Editing a minibinder against a bacterial zinc-ribbon domain protein

The target is a zinc-ribbon domain-containing protein from a Deltaproteobacteria bacterium, and the binder is an 89-residue minibinder.

Target sequence: MSKEGRTPCPECGATNRARALYCLACGAKLTRPAPPVTQTRVDARRLRGWMACFDFDQTGETFLLREGQNVLGAEPREATVLLAAGQGQVAPRHGALRVEPDGGAWATPLDGELRVNGEALPRAGGPLRDGDTLGVGAYTLTVKLLS
Starting binder sequence: SSEEEKNLSEKNRIEVKMLFMDLMMKFKMDLKMFRKAKSPSERQFYIARLNKTRRYMELIMEEMPKLAEEYREDMDMLLAEFAIAEKNN

Structure prediction before any mutation:
Amino acid sequence: MSKEGRTPCPECGATNRARALYCLACGAKLTRPAPPVTQTRVDARRLRGWMACFDFDQTGETFLLREGQNVLGAEPREATVLLAAGQGQVAPRHGALRVEPDGGAWATPLDGELRVNGEALPRAGGPLRDGDTLGVGAYTLTVKLLS
Amino acid sequence: SSEEEKNLSEKNRIEVKMLFMDLMMKFKMDLKMFRKAKSPSERQFYIARLNKTRRYMELIMEEMPKLAEEYREDMDMLLAEFAIAEKNN
């Protein structure tokens, strides 16, 4: 009369079907994570900072920045930093932030204007520093860069 | 220098941990709002926010294994609550 699959939930003990991905009683993930941590990533781009914005969400919205090129834009297939709210004021590939391993960063406008601390950047771009404010269409982003 | 390098690394870890904790708080708040959402567009809005925040928390956990171990139980619980809420909404 057993109804259990063969996979008891390691979190709550409930019986689940053998191939269930989540526990039906508590929602815990039942599949084993395939690569443990330690370090598996070869050449993974490291987290080097983030930006915060409160223009559209009182609790704030965060955008992670990783080492290397970070493309800001409204098109999910083009942007690695997706700025989807902005009422059409963000281009699909609006600009790019290049973050170096040591924490330096350079911002370059692409199809849209970038402002740093209120001043529009030239086409060649300009430096971006920890604590700067980056303007991208209707977004006002406070920049944090890890050093 | 090695003391300065150590201090910078520890400062970075503290700042990233604070970001992670902020993301968890936002996830909890958005999950409460998702449970109360009454329209399909509201539900889609919160699902997108919850999934984005989950991806960011998971990325940070991959970068910081000790942090991941510290919060593993909390994350499992939150993600289970989200999975259950998705089925019920």

Both the structures and the binding effects described here are computed, and no experiment has tested them.

Trial 1 is L59F, on helix 3 of the binder. The L59F variant is predicted to bind more strongly than the starting design, so F59 enters the running best. In the start, L59 rests against the target's L64 and R66. F59 keeps both neighbors and adds the target's L47. A likely reason is that the larger aromatic ring covers more of this mostly greasy patch, though the binder also shifts a little and its E62 comes to lie against the target's R41.

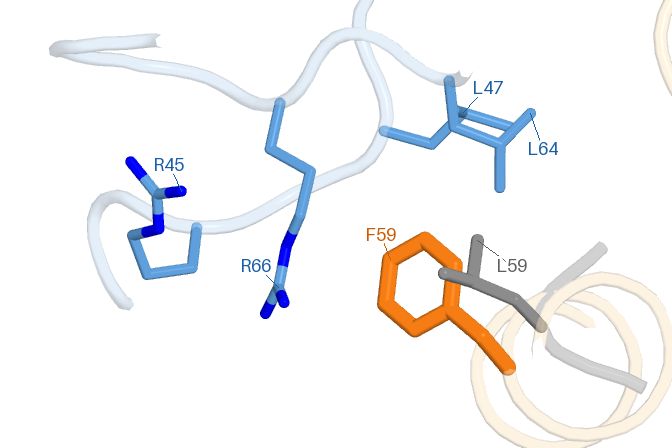
Close-up of L59F, with the old side chain in gray, the new one in orange and the target's R45, L47, L64 and R66 in blue. Throughout, dashed lines are the polar contacts of just the one model drawn; the text goes by what most predictions agree on, which may be fewer bonds.

Trial 2 is E15W, on helix 2. Computationally, the binder carrying E15W bound comparably to the running best, which stays as it was. E15 forms a salt bridge with the target's K144. W15 gives up that charge pairing but lies against K144 and the target's W50 instead. One plausible reading is that the new aromatic contact pays for the lost salt bridge. Elsewhere, the binder's K26 trades a hydrogen bond to the backbone of the target's G60 for contact with T59.

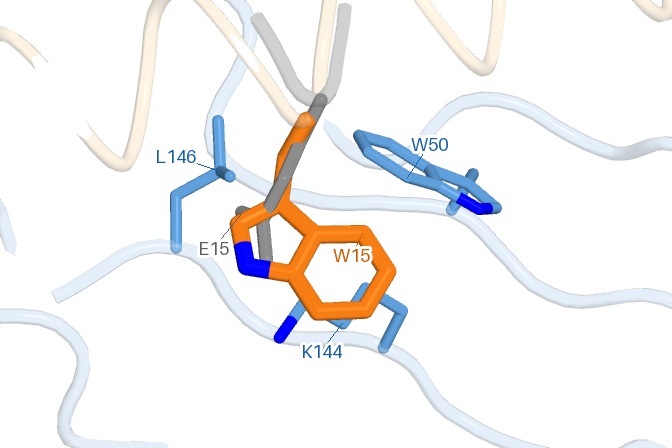
Close-up of E15W, with the target's W50, K144 and L146.

Trial 3 is E62S, on helix 3. Per the run, E62S appears to be neutral, and E62 is kept. In the running best, E62 pairs its negative charge with the target's R41. Serine is short and uncharged, and S62 makes no lasting contact with the target. The salt bridge therefore seems to contribute little to the prediction, perhaps because charged groups like these are also well served by water.

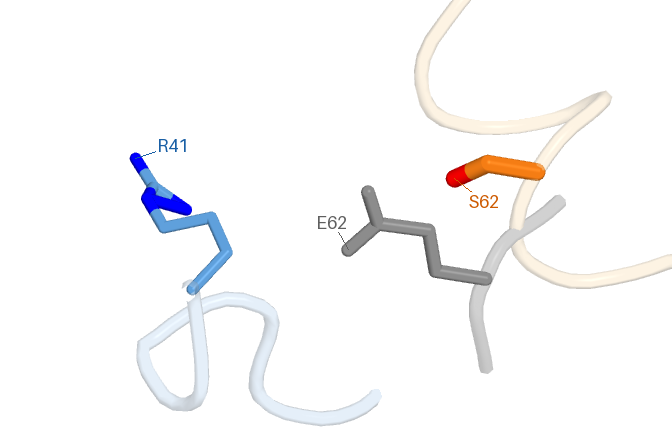
Close-up of E62S, with the target's R41.

Trial 4 is L19Q, on helix 2. L19Q is predicted to weaken binding to the target, and by a large margin, so L19 stays. L19 sits against the target's W50. Glutamine is close to leucine in size but polar, and the modeling finds no dependable placement for the variant, so its contacts can't be read. The likely problem is a polar group put where the tryptophan had a greasy partner.

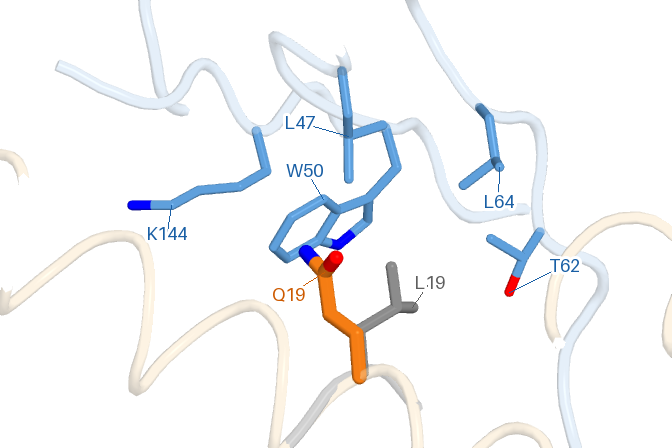
Close-up of L19Q, with the variant laid onto the earlier design's pose and the target's L47, W50, T62, L64 and K144 shown.

Trial 5 is E73T, on helix 4. When E73T was modeled, the complex with the target was essentially unaffected, and E73 remains. Neither E73 nor T73 holds a lasting contact with the target, which fits the flat result. The binder does shift, and E62 loses its contact and salt bridge with the target's R41, again without a predicted cost.

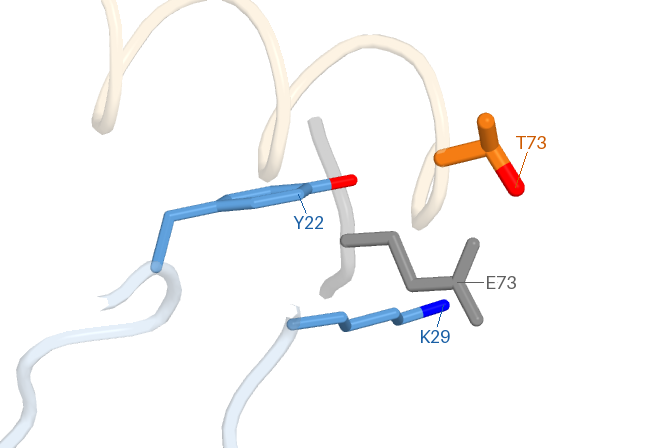
Close-up of E73T, with the target's Y22 and K29.

Trial 6 is E62R, a return to helix 3 with the charge reversed. What E62R produces, where the target is concerned, is unaltered binding by the model's estimate, so E62 stays once more. The salt bridge with the target's R41 is replaced by two positive charges near each other, which ought to be unfavorable. In the shifted pose, however, the binder's K26 gains a salt bridge with the target's D57 and a hydrogen bond to T59, which may offset the loss. Together with E62S, this suggests a tolerant position.

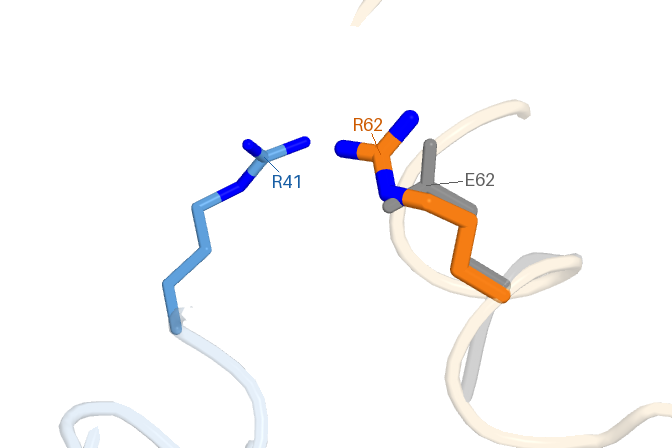
Close-up of E62R, with the target's R41.

Trial 7 is D30N, on helix 2. The D30N variant is predicted to bind more strongly than the running best, and N30 joins F59 in it. The direct contacts say little about why: D30 has no lasting contact with the target, and N30 only grazes T59. Around it, K26 now lies against T59 but loses its hydrogen bond to the backbone of G60, R49 gains a salt bridge with the target's E61, and E62 lets go of R41. The mutation removes a negative charge from a part of the binder near acidic target residues, which may help, but the contacts don't settle it.

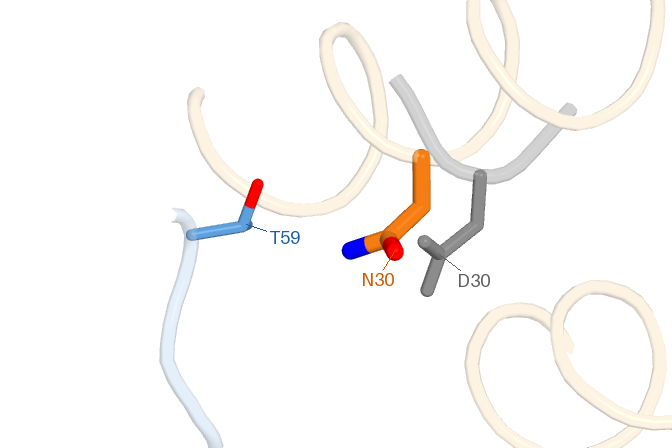
Close-up of D30N, with the target's T59.

Trial 8 is V16I, on helix 2. Computationally, the binder carrying V16I bound comparably to the running best, and V16 is retained. Both side chains sit against the target's L47 and L146. Isoleucine is only one carbon larger and just as greasy, and it reaches no new target residue, so a flat result is unsurprising.

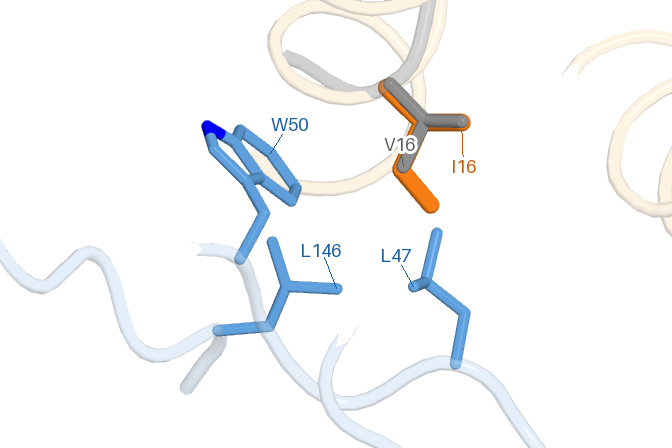
Close-up of V16I, with the target's L47, W50 and L146.

Trial 9 is I60L, on helix 3. Per the run, I60L appears to be neutral, and I60 stays. The two residues are the same size and similarly greasy, differing only in where they branch. Each makes just a marginal contact with the target's L47, so there is little here for the swap to change, even though the pose moves somewhat.

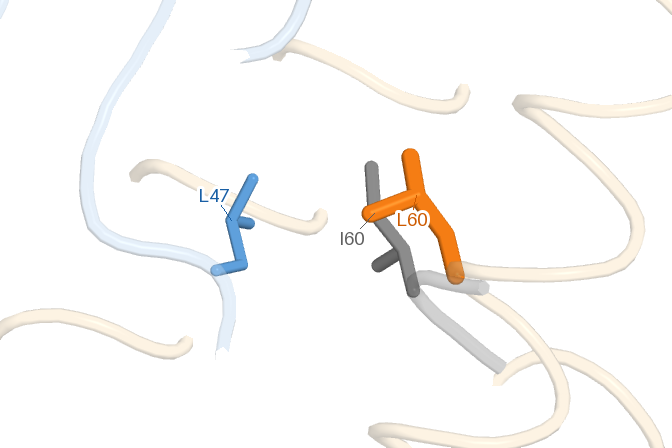
Close-up of I60L, with the target's L47.

Trial 10 is L19A, back at the helix 2 position facing the target's W50. L19A is predicted to weaken binding to the target severely, and L19 stays. Unlike glutamine, alanine is greasy, and A19 still touches W50, while the neighboring V16 moves in against W50 too. That isn't enough. The likely reason is lost bulk: alanine is too small to fill the space leucine occupied. The two trials at this position suggest that it needs a side chain both greasy and large.

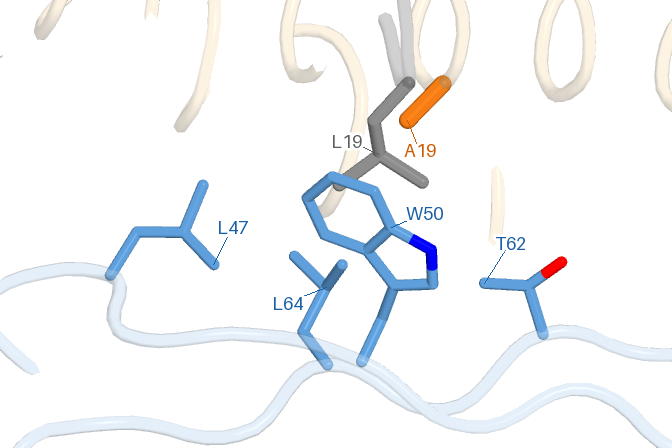
Close-up of L19A, with the target's L47, W50, T62 and L64.

Trial 11 is E4Y, on helix 1. When E4Y was modeled, the complex with the target was stabilized, and Y4 joins N30 and F59 in the running best. E4 has no lasting contact with the target. Y4 lies against the target's R46 and L47, and its side chain forms a hydrogen bond to the backbone of L47. Tyrosine probably suits such a spot because it offers both a broad ring and a polar group. The binder's E63 also gains a salt bridge with R46 in the new pose, so Y4 may not account for the whole gain.

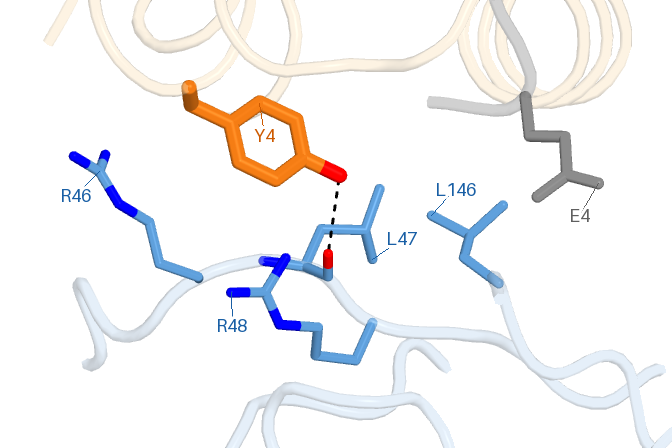
Close-up of E4Y, with the old binder laid onto the new pose and the target's R46, L47, R48 and L146 shown.

Trial 12 is Y4D, at the same helix 1 position. What Y4D produces, where the target is concerned, is weaker binding by the model's estimate, so Y4 stays. D4 loses the contacts with the target's R46 and L47 and the hydrogen bond to the backbone of L47, and puts nothing lasting in their place. A negative charge might be expected to suit R46, but aspartate is short and doesn't engage it here. The probable cost is simply the loss of the tyrosine's contacts.

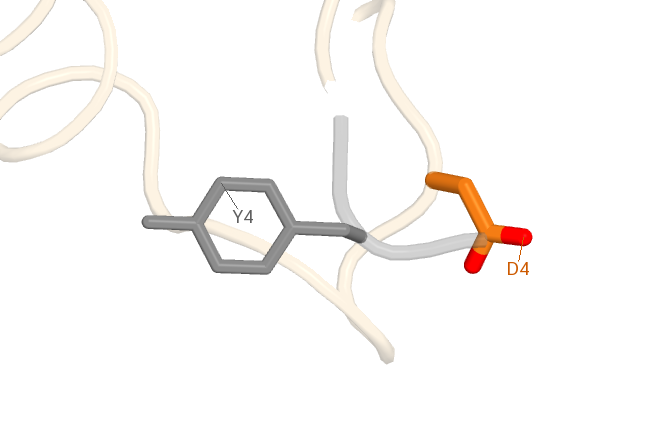
Close-up of Y4D, with the old binder laid onto the new pose and no target residue near enough to be drawn.

Trial 13 is L23S, on helix 2. The L23S variant is predicted to bind far less strongly than the running best, and L23 is kept. L23 sits against the target's T62, and S23 has no lasting contact with the target. Serine is both smaller and more polar than leucine, so the mutation likely strips away useful greasy surface. One lost neighbor seems a small cause for so large a drop, and the contacts don't fully explain it.

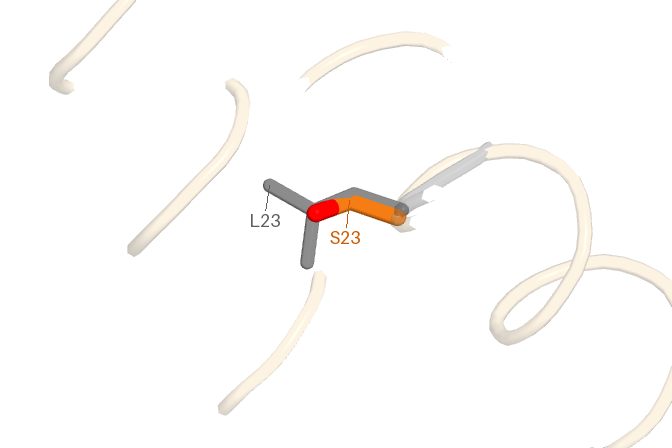
Close-up of L23S, with the old binder laid onto the new pose and no target residue near enough to be drawn.

Trial 14 is Y56H, on helix 3. Computationally, the binder carrying Y56H bound comparably to the running best, which keeps Y56. The tyrosine lies against the target's F63 and L64 and hydrogen-bonds to the backbone of L64. H56 keeps L64, gives up F63, and hydrogen-bonds to the backbone of T62 instead. Histidine is also a ring that can hydrogen-bond, which may be why the exchange comes out even.

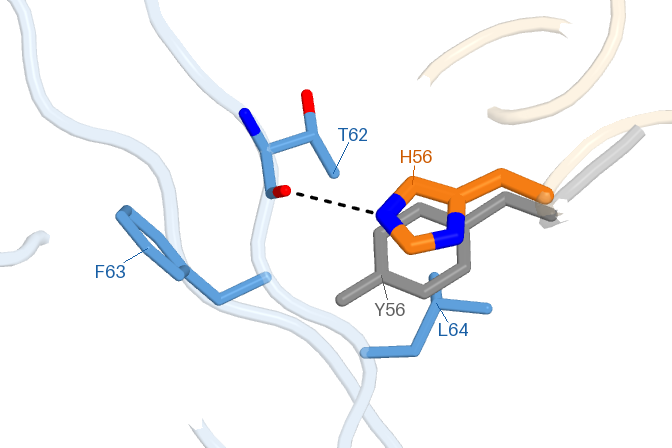
Close-up of Y56H, with the target's T62, F63 and L64.

Trial 15 is N12Q, on helix 2. Per the run, N12Q appears to be neutral, and N12 stays. N12 touches the target's L146 and hydrogen-bonds to the backbone of S147. The longer Q12 keeps L146 but loses that hydrogen bond, while the binder's E15 comes to rest against L146. The bond to S147 looks dispensable in the model, possibly because water can replace it.

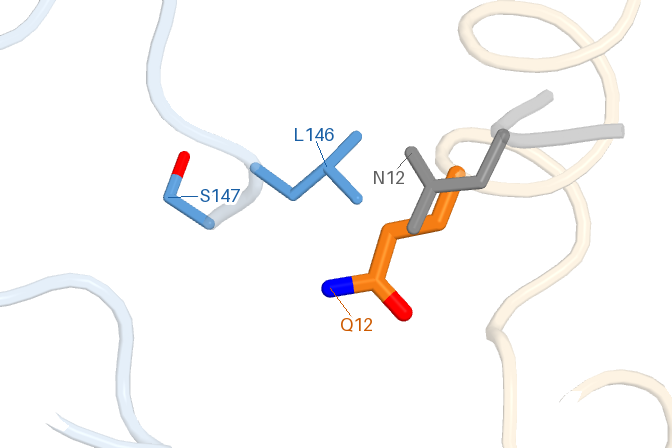
Close-up of N12Q, with the target's L146 and S147.

Trial 16 is F59I, which revisits the helix 3 position changed in trial 1. F59I is predicted to weaken binding to the target, so F59 stays. In the running best, F59 lies against the target's A44, L47 and R66. I59 holds R66 and touches L64, but loses A44 and L47. Isoleucine is greasy but smaller and has no ring, so it likely covers less of the patch, in line with the gain from leucine to phenylalanine. Other contacts move as well: V16 exchanges L47 for W50, and D76 leaves Y22.

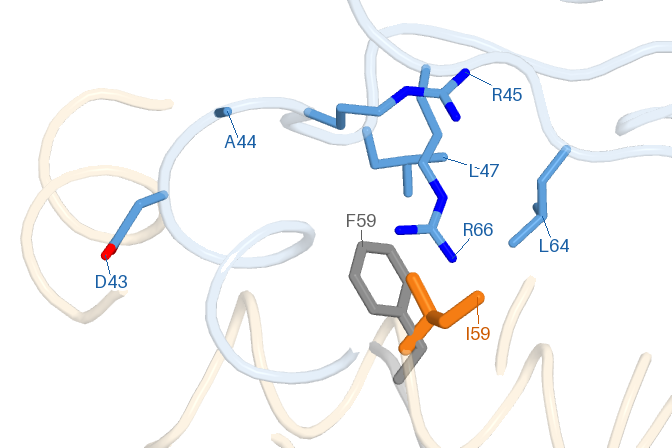
Close-up of F59I, with the target's D43, A44, R45, L47, L64 and R66.

Trial 17 is S1R, in the loop at the start of the binder chain. When S1R was modeled, the complex with the target was unaffected, and S1 stays. Neither S1 nor R1 has a lasting contact with the target, so the added positive charge finds no partner, which fits the flat result.

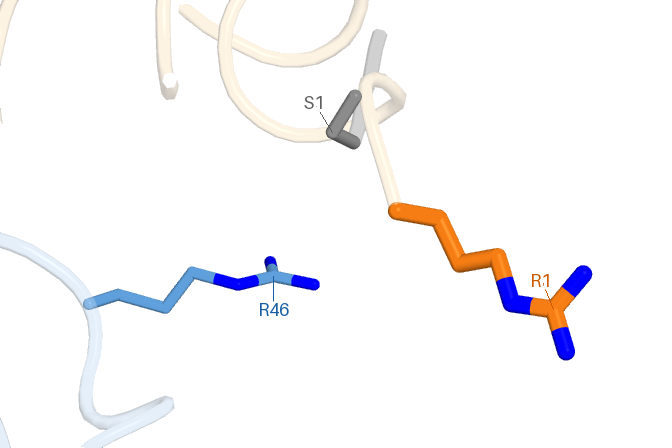
Close-up of S1R, with the target's R46.

Trial 18 is Y56M, again on helix 3. What Y56M produces, where the target is concerned, is unaltered binding by the model's estimate, and Y56 is kept. M56 lies against the target's T62 and L64, losing F63 and the hydrogen bond to the backbone of L64. Methionine is long, flexible and greasy, which may let it make up for the lost ring. Since histidine also does as well here, neither the ring's contact with F63 nor that particular hydrogen bond seems essential.

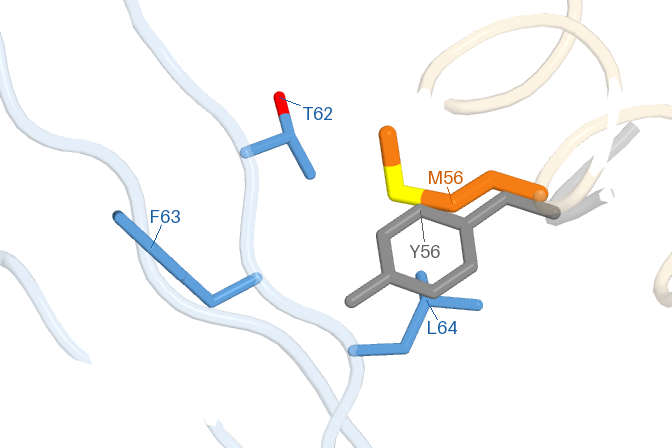
Close-up of Y56M, with the target's T62, F63 and L64.

The overall best is the design from trial 11, which carries E4Y, D30N and L59F and is predicted to bind far better than the start.

Final binder sequence: SSEYEKNLSEKNRIEVKMLFMDLMMKFKMNLKMFRKAKSPSERQFYIARLNKTRRYMEFIMEEMPKLAEEYREDMDMLLAEFAIAEKNN

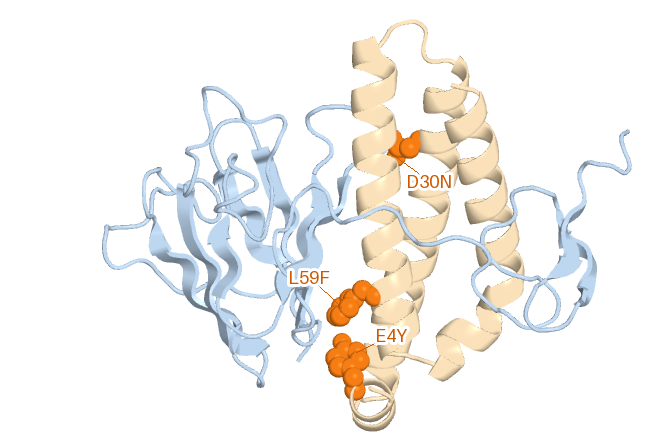
The whole final complex, with the target in pale blue, the binder in pale orange and the side chains that differ from the start as orange spheres.

What does this target want from a binder? The predictions favor a large, greasy side chain facing W50: at position 19 on helix 2, neither a polar residue of similar size nor a small greasy one replaces leucine. L23, near T62 on the same helix, also appears to need its greasy bulk, though only serine was tried there.

Around L47, L64 and R66, the predictions favor a broad aromatic side chain. At position 59, phenylalanine comes out ahead of both leucine and isoleucine. Near R46 and L47, position 4 favors tyrosine over either acid, glutamate or aspartate, probably because it combines a ring with a hydrogen bond to the target's backbone.

Other contacts look more forgiving. Position 56 accepts tyrosine, histidine or methionine, all of which keep touching L64. Position 16 accepts valine or isoleucine against L47 and L146, and position 12 accepts asparagine or glutamine beside L146. The salt bridges from E15 to K144 and from E62 to R41 can each be lost without a predicted penalty, so they look like poor places to seek large gains. Positions 1 and 73, which don't touch the target, also gave no change.

Asparagine is favored over aspartate at position 30, but the reason remains uncertain. The binder's K26, R49 and K52 lie near the target's acidic D57 and E61, where positive charge makes sense, but none of the three was itself mutated, so their importance is untested. Above all, the predictions advise against shrinking or adding polarity at L19 and L23 on helix 2, and against giving up the aromatic rings at positions 4 and 59.